The target was an Stp1/IreP family PP2C-type Ser/Thr phosphatase from Oscillospiraceae: MKAYLGCDIGRTRAENQDSIRAESYPDGVLAIVCDGMGGMENGSTASKLAIAAAEEHFQSAYHSGMSDEEICDLLRGSATVANQKVYRAAVSSRMRSRMGTTLVGAFVRQHTACIVNIGDSRAYLLPQEGELRQLTTDHTVVQLLYEQGMITAEERATHARRNELMRAVGVASRVLADIQAVPMKPGDKVLLCSDGLYNMVPPERIAEIMRQTPADQVPEVCIAAANAGGGRDNISVILLTDEQMTDTEI

The starting design was a 70-residue minibinder: MSPQKLLDALIQLYRMYQEYDSEKAFSDFLSTVAAIVEKNPDDFKILEYDPKKSITFETKDGKKYKFERN

Predicted structure:
Amino acid sequence: MKAYLGCDIGRTRAENQDSIRAESYPDGVLAIVCDGMGGMENGSTASKLAIAAAEEHFQSAYHSGMSDEEICDLLRGSATVANQKVYRAAVSSRMRSRMGTTLVGAFVRQHTACIVNIGDSRAYLLPQEGELRQLTTDHTVVQLLYEQGMITAEERATHARRNELMRAVGVASRVLADIQAVPMKPGDKVLLCSDGLYNMVPPERIAEIMRQTPADQVPEVCIAAANAGGGRDNISVILLTDEQMTDTEI
Amino acid sequence: MSPQKLLDALIQLYRMYQEYDSEKAFSDFLSTVAAIVEKNPDDFKILEYDPKKSITFETKDGKKYKFERN
């Protein structure tokens, strides 16, 4: 299992407030995307603190041979530590500006993808055969309104409140993370991304890129597609896949 | 969504909006809570509602929740 990463400021933002990271372990790969929010440098501070705290916590307790349940509990703990770190930094800074970040993380092994999510960054599964499936449920006001039957699926994209988060790392002293373990089959691919990708590039096009593009070029092609679609936000992409080398690799 | 998961979602949203200093944003949040609570009458009941200031509601087990601006 290998990770391929890309992170781009986009075409309109003055700062890149996204942070991404991947780390190889004996039996899997950890990948994390954080989409920072807040004025001035607060968003990039939040995403950098969260991703570092989450990775450090995961490293401190990981060992080979952990069960899927143990990995899920470790991911939950990593998200909790990230929330505490960002929240304490915001409170102690005496700043009135709010800061926070999304966090989507995956630990992908041969047979299982363990996923943690806070916010509206996403994890997708592309089975070798079949359609792209969103693994995470967005923690947004419009997602809640849709689930309650108050708006249509299509209205989520155009609603006046479409950018309002229900959960974020670092905003409150406690936050609930979504945790899941998903079966992996040979040839399955996992993609983590911030909203800068999926707001510009429809899921059918994301799936096409993942199928038709050499794995080491997938993040770059996704970023180019998002920028071609407008590049309105920072763009982060991590592809997790079995080794599928390009013809130029020997 | 289970009633407990829905309650947890509303509490998480309250925590997000409690830190904002925007009367309009908080009023929109309160109207969202009211609409969701009214759509789920078997699980929730509004006890008091001021559209600009606060909402108080009760869960089926009798616990009361008040969301109000700081």
């Amino acid at each position: 299992m290998k990770a391929y990463l890309g992170c781009d400021i986009g075409r309109t933002r003055a700062e890149n407030q996204d942070s991404i990271r991947a780390e190889s372990y004996p039996d899997g790969v950890l990948a994390i995307v954080c989409d920072g929010m807040g004025g001035m440098e607060n968003g990039s501070t939040a995403s950098k603190l969260a991703i570092a705290a989450a990775e450090e916590h995961f490293q401190s307790a990981y060992h080979s041979g952990m069960s899927d349940e143990e990995i899920c509990d470790l991911l939950r703990g990593s998200a909790t530590v990230a929330n505490q770190k960002v929240y304490r930094a915001a409170v102690s800074s005496r700043m009135r500006s709010r800061m926070g970040t999304t966090l989507v993380g995956a630990f992908v092994r041969q047979h299982t993808a363990c996923i943690v999510n806070i916010g509206d960054s996403r994890a997708y599964l592309l089975p070798q055969e079949g359609e792209l499936r969103q693994l995470t449920t967005d923690h947004t006001v419009v997602q809640l309104l849709y689930e309650q039957g108050m708006i249509t699926a299509e209205e989520r994209a155009t609603h006046a409140r479409r950018n309002e988060l229900m959960r974020a790392v670092g905003v409150a002293s406690r936050v609930l993370a979504d945790i899941q373990a998903v079966p992996m089959k040979p040839g399955d691919k996992v993609l983590l991304c911030s909203d800068g990708l999926y707001n510009m590039v429809p899921p059918e096009r994301i799936a096409e890129i993942m199928r038709q593009t050499p794995a080491d070029q997938v993040p770059e092609v996704c970023i180019a597609a998002a920028n071609a679609g407008g590049g309105r936000d920072n763009i982060s992409v991590i592809l997790l896949t079995d080794e599928q080398m390009t013809d130029t690799e020997i | 969504m289970s009633p407990q998961k829905l309650l947890d979602a509303l509490i998480q949203l309250y925590r997000m909006y409690q830190e904002y200093d925007s009367e309009k944003a908080f009023s929109d949040f309160l109207s969202t809570v009211a609409a969701i609570v009214e759509k789920n009458p078997d699980d929730f009941k509004i006890l008091e509602y001021d559209p600009k200031k606060s909402i108080t509601f009760e869960t089926k087990d009798g616990k009361k929740y008040k969301f109000e601006r700081n």

The site comprised a target helix bearing Val141, Leu144, Glu147 and Gln148, and loops carrying Arg98, Met150 and residues from Arg161 to Leu176. The binder's first helix lay mostly along the loops, while its second met the target helix, Met150 and Arg161. Every binding effect described here, like every structure, was predicted by computation and not measured. Each variant was made from the parent, meaning the best design at that point.

## Tyr17→Leu

Tyr17→Leu, in the binder's first helix, scored about level with the parent. The tyrosine had hydrogen-bonded to target Glu164, whereas leucine found no lasting partner, which suggested that the bond was worth little.

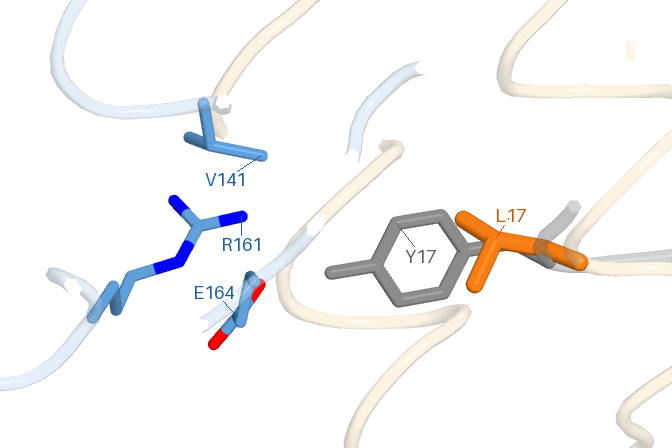
Tyr17→Leu, with the old side chain in gray, the new one in orange, and target Val141, Arg161 and Glu164 in blue. Throughout, dashed lines are the polar contacts of just the one model drawn; the text goes by what most predictions agree on, which may be fewer bonds.

## Tyr17→Glu

Tyr17→Glu was predicted to leave binding essentially unchanged. It exchanged the same hydrogen bond for a negative charge near target Glu164. Even that potential repulsion was tolerated, so the position looked permissive. The parent kept its tyrosine.

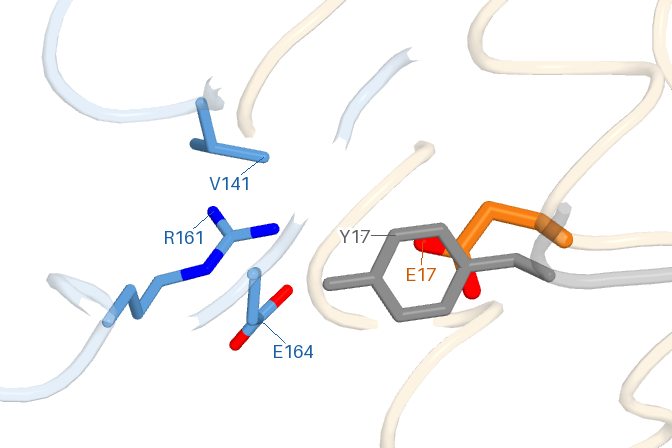
Tyr17→Glu beside target Val141, Arg161 and Glu164.

## Thr32→Tyr

In the second helix, Thr32→Tyr was computed to be unfavorable and was dropped. Threonine had made a hydrogen bond to target Arg161, but the modelled pose with tyrosine was too uncertain to read contacts from. A large ring may not have fitted where a short hydroxyl side chain did.

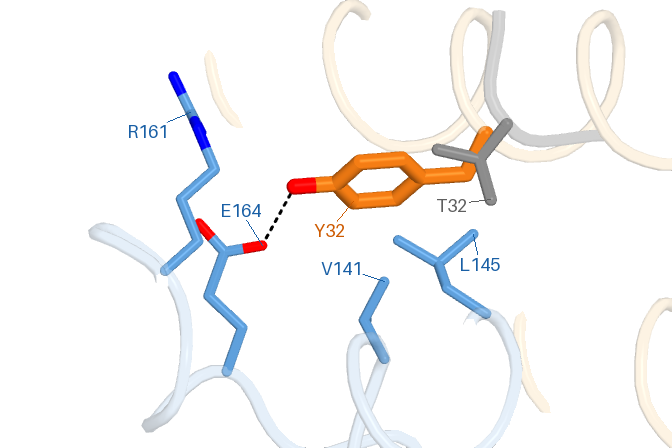
Thr32→Tyr with target Val141, Leu145, Arg161 and Glu164.

## Ala9→Glu

Ala9→Glu, in the first helix, was expected neither to help nor to hurt. Alanine had only grazed target Met166; glutamate rested against it and formed a salt bridge with target Arg167. The cost of ordering a long, flexible side chain may have offset these gains, and the parent stood.

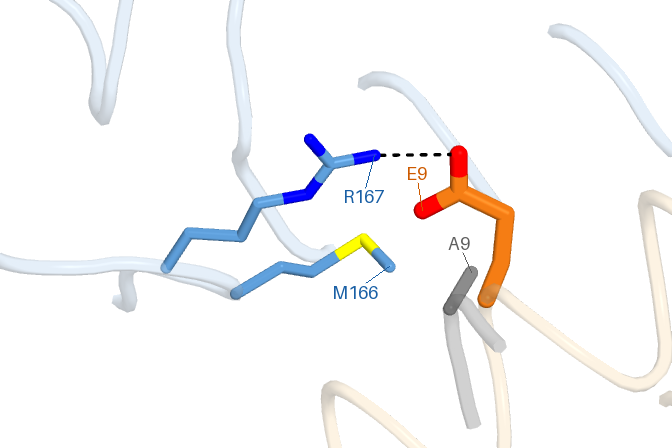
Ala9→Glu next to target Met166 and Arg167.

## Ala9→Asp

Ala9→Asp was predicted to improve binding greatly, and this variant became the parent. Where alanine had offered little, aspartate packed against target Met166 and paired with Arg167, although it lay near the like-charged Glu147. Elsewhere, binder Tyr17 gained a hydrogen bond to target Arg161, and binder Lys5 came near the positive charge of target Arg167. Since glutamate had also reached Met166 and Arg167, the advantage probably lay in how a side chain one methylene shorter fitted there.

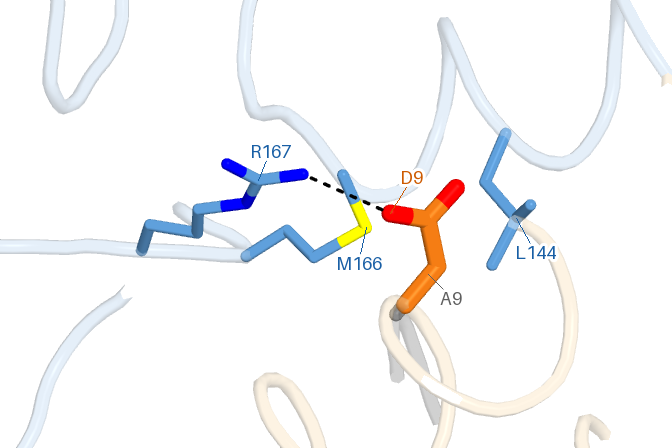
Ala9→Asp among target Leu144, Met166 and Arg167.

## Met16→His

Met16→His, in the first helix, scored far below the parent. Methionine had nestled among target Leu165, Met166, Arg167, Ala168 and Val171. Histidine added a hydrogen bond to the Leu165 backbone but lost Arg167 and Ala168, and the new contacts of binder Lys5 and Tyr17 also disappeared. A rigid polar ring seemed unable to follow this loop as the flexible, nonpolar methionine did.

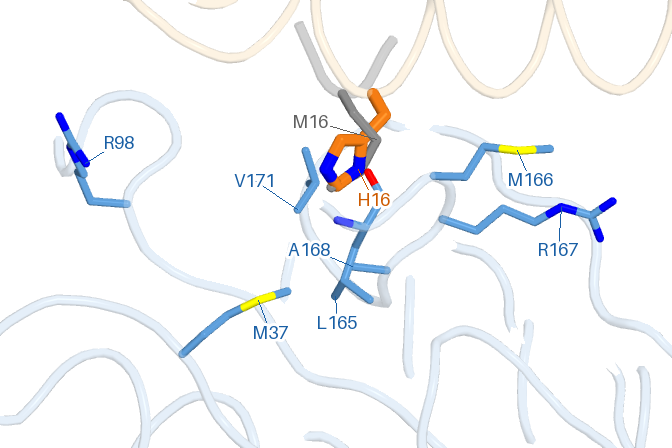
Met16→His with target residues including Leu165, Met166, Arg167, Ala168 and Val171.

## Ile36→Met

The second-helix substitution Ile36→Met was computed to be strongly unfavorable. Isoleucine had sat against target Leu144 and Gln148, and methionine kept both while also reaching Leu145 and Met150. Binder Lys5 left target Arg167 for a salt bridge with Glu147, and binder Asp9 gained packing against target Leu144. These richer contacts did not explain the loss. Isoleucine stayed.

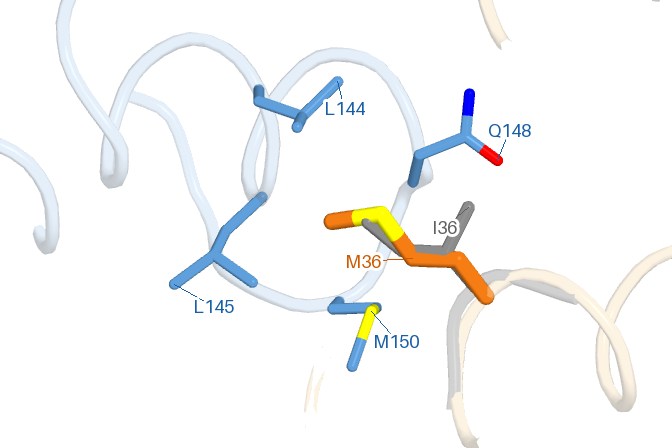
Ile36→Met against target Leu144, Leu145, Gln148 and Met150.

## Asp8→Ala

Asp8→Ala, in the first helix, was expected to hurt and was set aside. Aspartate had leaned on target Leu176, which the alanine methyl scarcely reached. Even a charged residue can supply useful packing, and that may have been what was lost.

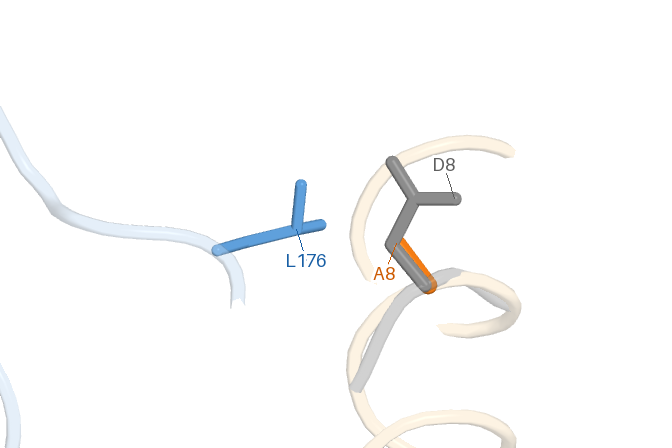
Asp8→Ala beside target Leu176.

## Glu19→Asn

Glu19→Asn, in the loop after the first helix, scored above the parent and was carried forward. Glutamate had only brushed target Arg98 and Val171, and asparagine held no persistent contact. Binder Lys5 moved away from target Arg167, while binder Tyr17 lost its bond to target Arg161. The contacts gave no clear cause; asparagine may simply have suited the loop's backbone better.

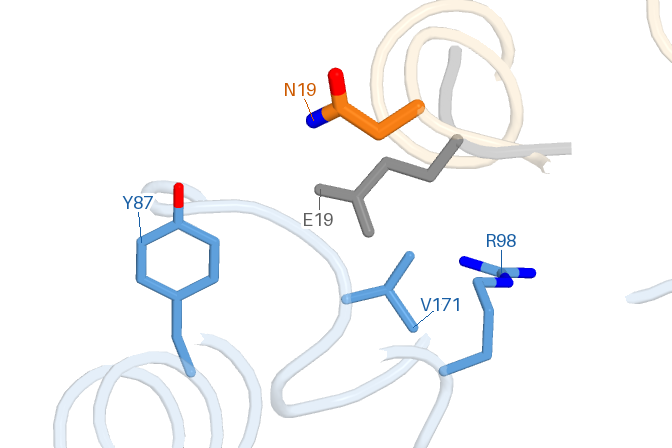
Glu19→Asn with target Tyr87, Arg98 and Val171.

## Arg15→Leu

In the first helix, Arg15→Leu was predicted to improve binding, giving a new parent. Arginine had packed against target Ala172 but held its charge near target Arg174. Leucine made only glancing contact with those two and Val171, so relief of repulsion was a likelier cause than hydrophobic burial.

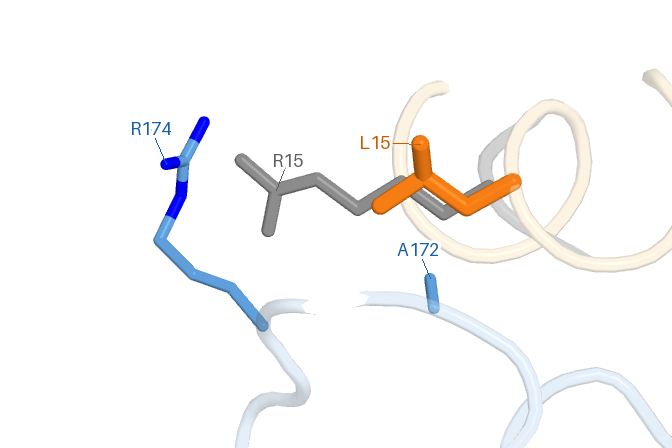
Arg15→Leu near target Ala172 and Arg174.

## Asn40→Asp

Asn40→Asp, in the loop after the second helix, was predicted to impair binding. Asparagine had hydrogen-bonded to target Gln148, whereas aspartate made no stable contact. Binder Tyr20 also lost its packing with target Arg98, as did binder Lys39 with target Gly149. An amide can donate a hydrogen bond and a carboxylate cannot, which plausibly made the difference.

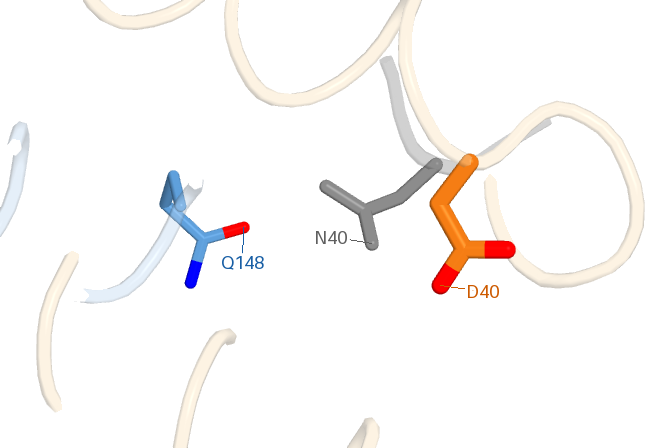
Asn40→Asp beside target Gln148.

## Ala35→Lys

Ala35→Lys, in the second helix, was computed to be about neutral and was not kept. Lysine lay against target Met150, which alanine had hardly reached, but binder Lys39 lost contact with target Gly149. One peripheral contact may just have replaced another.

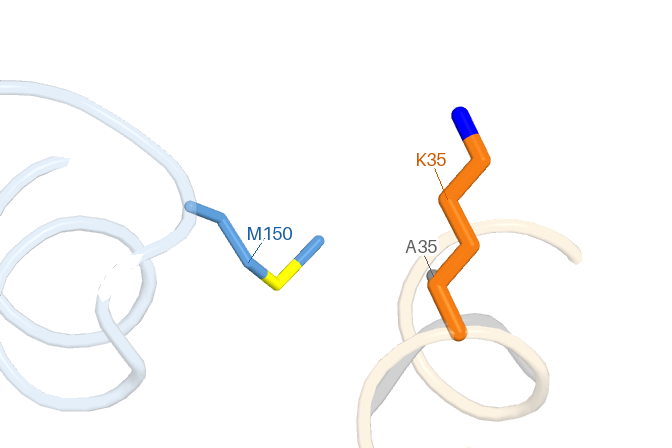
Ala35→Lys next to target Met150.

## Lys39→Val

Lys39→Val, at the end of the second helix, scored much like the parent, which stood. Lysine had stretched across target Gln148, Gly149 and Met150, while valine only skimmed Gln148 and Met150. Packing at this edge apparently added little.

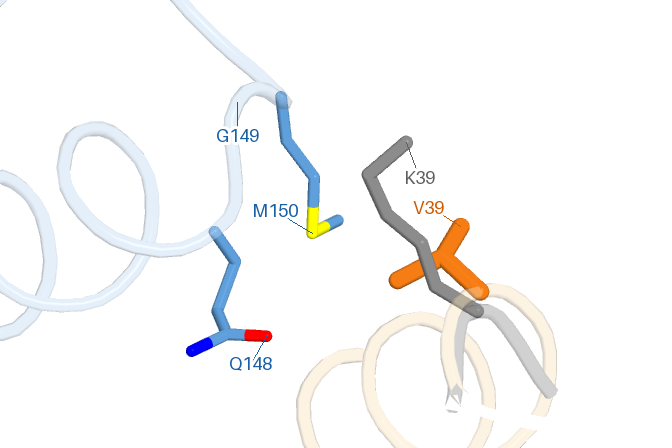
Lys39→Val with target Gln148, Gly149 and Met150.

## Leu13→Phe

The first-helix substitution Leu13→Phe had no appreciable predicted effect. Phenylalanine preserved leucine's contact with target Met166 and added Val141. There seemed to be room for a larger hydrophobe but no reward for it, and leucine remained.

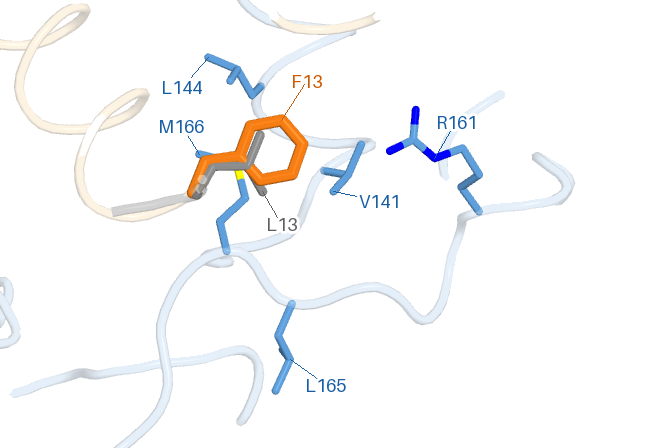
Leu13→Phe among target Val141, Leu144, Arg161, Leu165 and Met166.

## Asp9→Asn

Asp9→Asn scored on a par with the parent, so aspartate was retained. Asparagine still packed against target Met166, replaced the salt bridge to Arg167 with a hydrogen bond, and removed the like charge near Glu147. Taken with the alanine and glutamate results, this suggested that a short polar side chain mattered more than a negative charge.

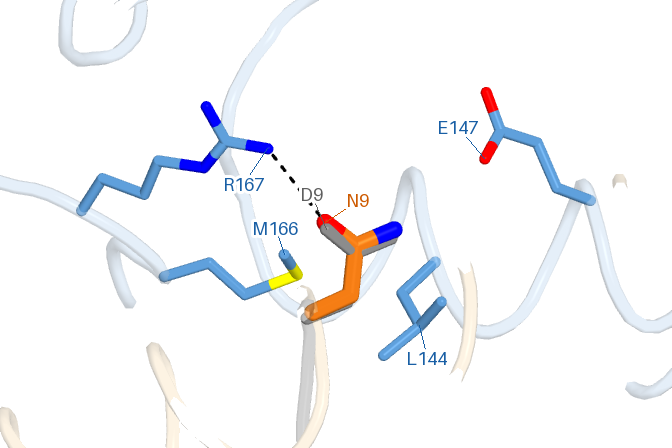
Asp9→Asn with target Leu144, Glu147, Met166 and Arg167.

## Met16→Glu

Met16→Glu was expected to hurt severely. The parent's methionine lay against target Leu165 through Ala168 and Val171, with its backbone hydrogen-bonded to target Arg98. The variant could not be placed reliably, so its contacts were unknown. Burying a carboxylate in such a patch is generally costly, and the histidine result likewise pointed to a need for nonpolar packing.

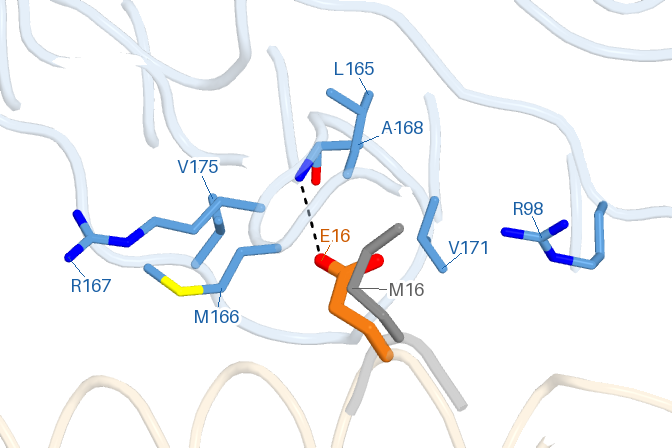
Met16→Glu with target Arg98, Leu165 through Ala168, Val171 and Val175.

## Phe29→Met

Phe29→Met, in the second helix, was computed to be favorable and was adopted. Phenylalanine had made no sustained contact with the target, and methionine only just reached target Arg161. Binder Tyr17 switched its hydrogen bond from target Glu164 to the Leu165 backbone, and binder Asp28 came near the like-charged Glu164. The benefit was perhaps indirect, arising from how the binder's helices settled on the site.

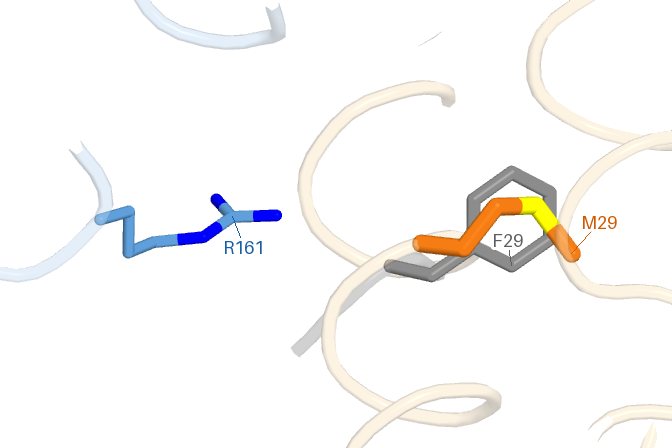
Phe29→Met near target Arg161.

## Gln12→Leu

Gln12→Leu, in the first helix, scored below the parent. Glutamine had packed against target Arg167, Val175 and Leu176 and hydrogen-bonded to the Leu176 backbone. Leucine kept the packing with Arg167 and Leu176 but lost Val175 and the bond, and binder Asp8 slipped off Leu176. The amide probably held this loop in a way that a hydrocarbon could not.

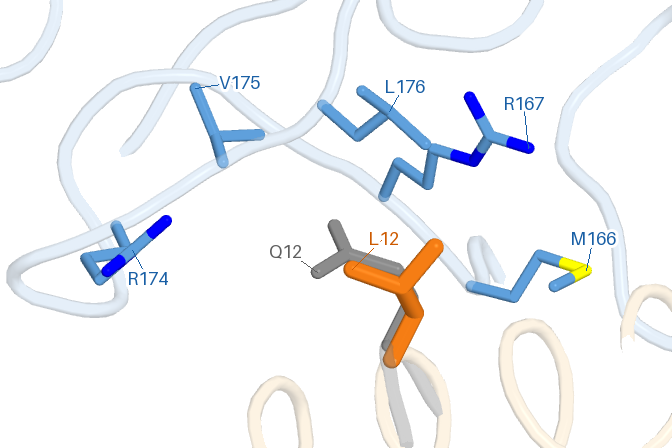
Gln12→Leu with target Met166, Arg167, Arg174, Val175 and Leu176.

## The final design

The best design carried Ala9→Asp + Arg15→Leu + Glu19→Asn + Phe29→Met. It scored far above the start, and its interface was predicted with confidence.

Its sequence was: MSPQKLLDDLIQLYLMYQNYDSEKAFSDMLSTVAAIVEKNPDDFKILEYDPKKSITFETKDGKKYKFERN

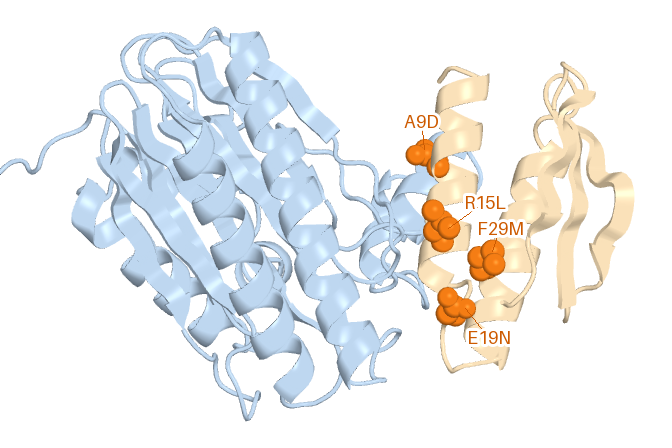
The final complex, with the target in pale blue, the binder in pale orange and the side chains that differ from the start as orange spheres.

## What this target wanted from a binder

On the binder's first helix, the predictions favored methionine at 16, spread over the target loop from Leu165 to Val171, and a short polar residue at 9, aspartate or asparagine, meeting target Met166 and Arg167. They also preferred binder Gln12 and Asp8 against target Leu176. Along and just beyond the second helix, they favored binder Ile36 against target Leu144 and Gln148, with compact hydrogen-bonding residues to either side: Thr32 for target Arg161 and Asn40 for target Gln148.

At the margins, the predictions favored an uncharged residue at binder position 15 near target Arg174 and, for less evident reasons, Asn19 and Met29. Binder positions 13, 17, 35 and 39 tolerated what was tried without gaining from it. The choices computed to be most unfavorable were a polar or charged residue at 16 and methionine at 36, despite the latter's added contacts. The predictions also argued against a bulky ring at 32, trimming position 8 to alanine, and giving up the amide at 12 or 40.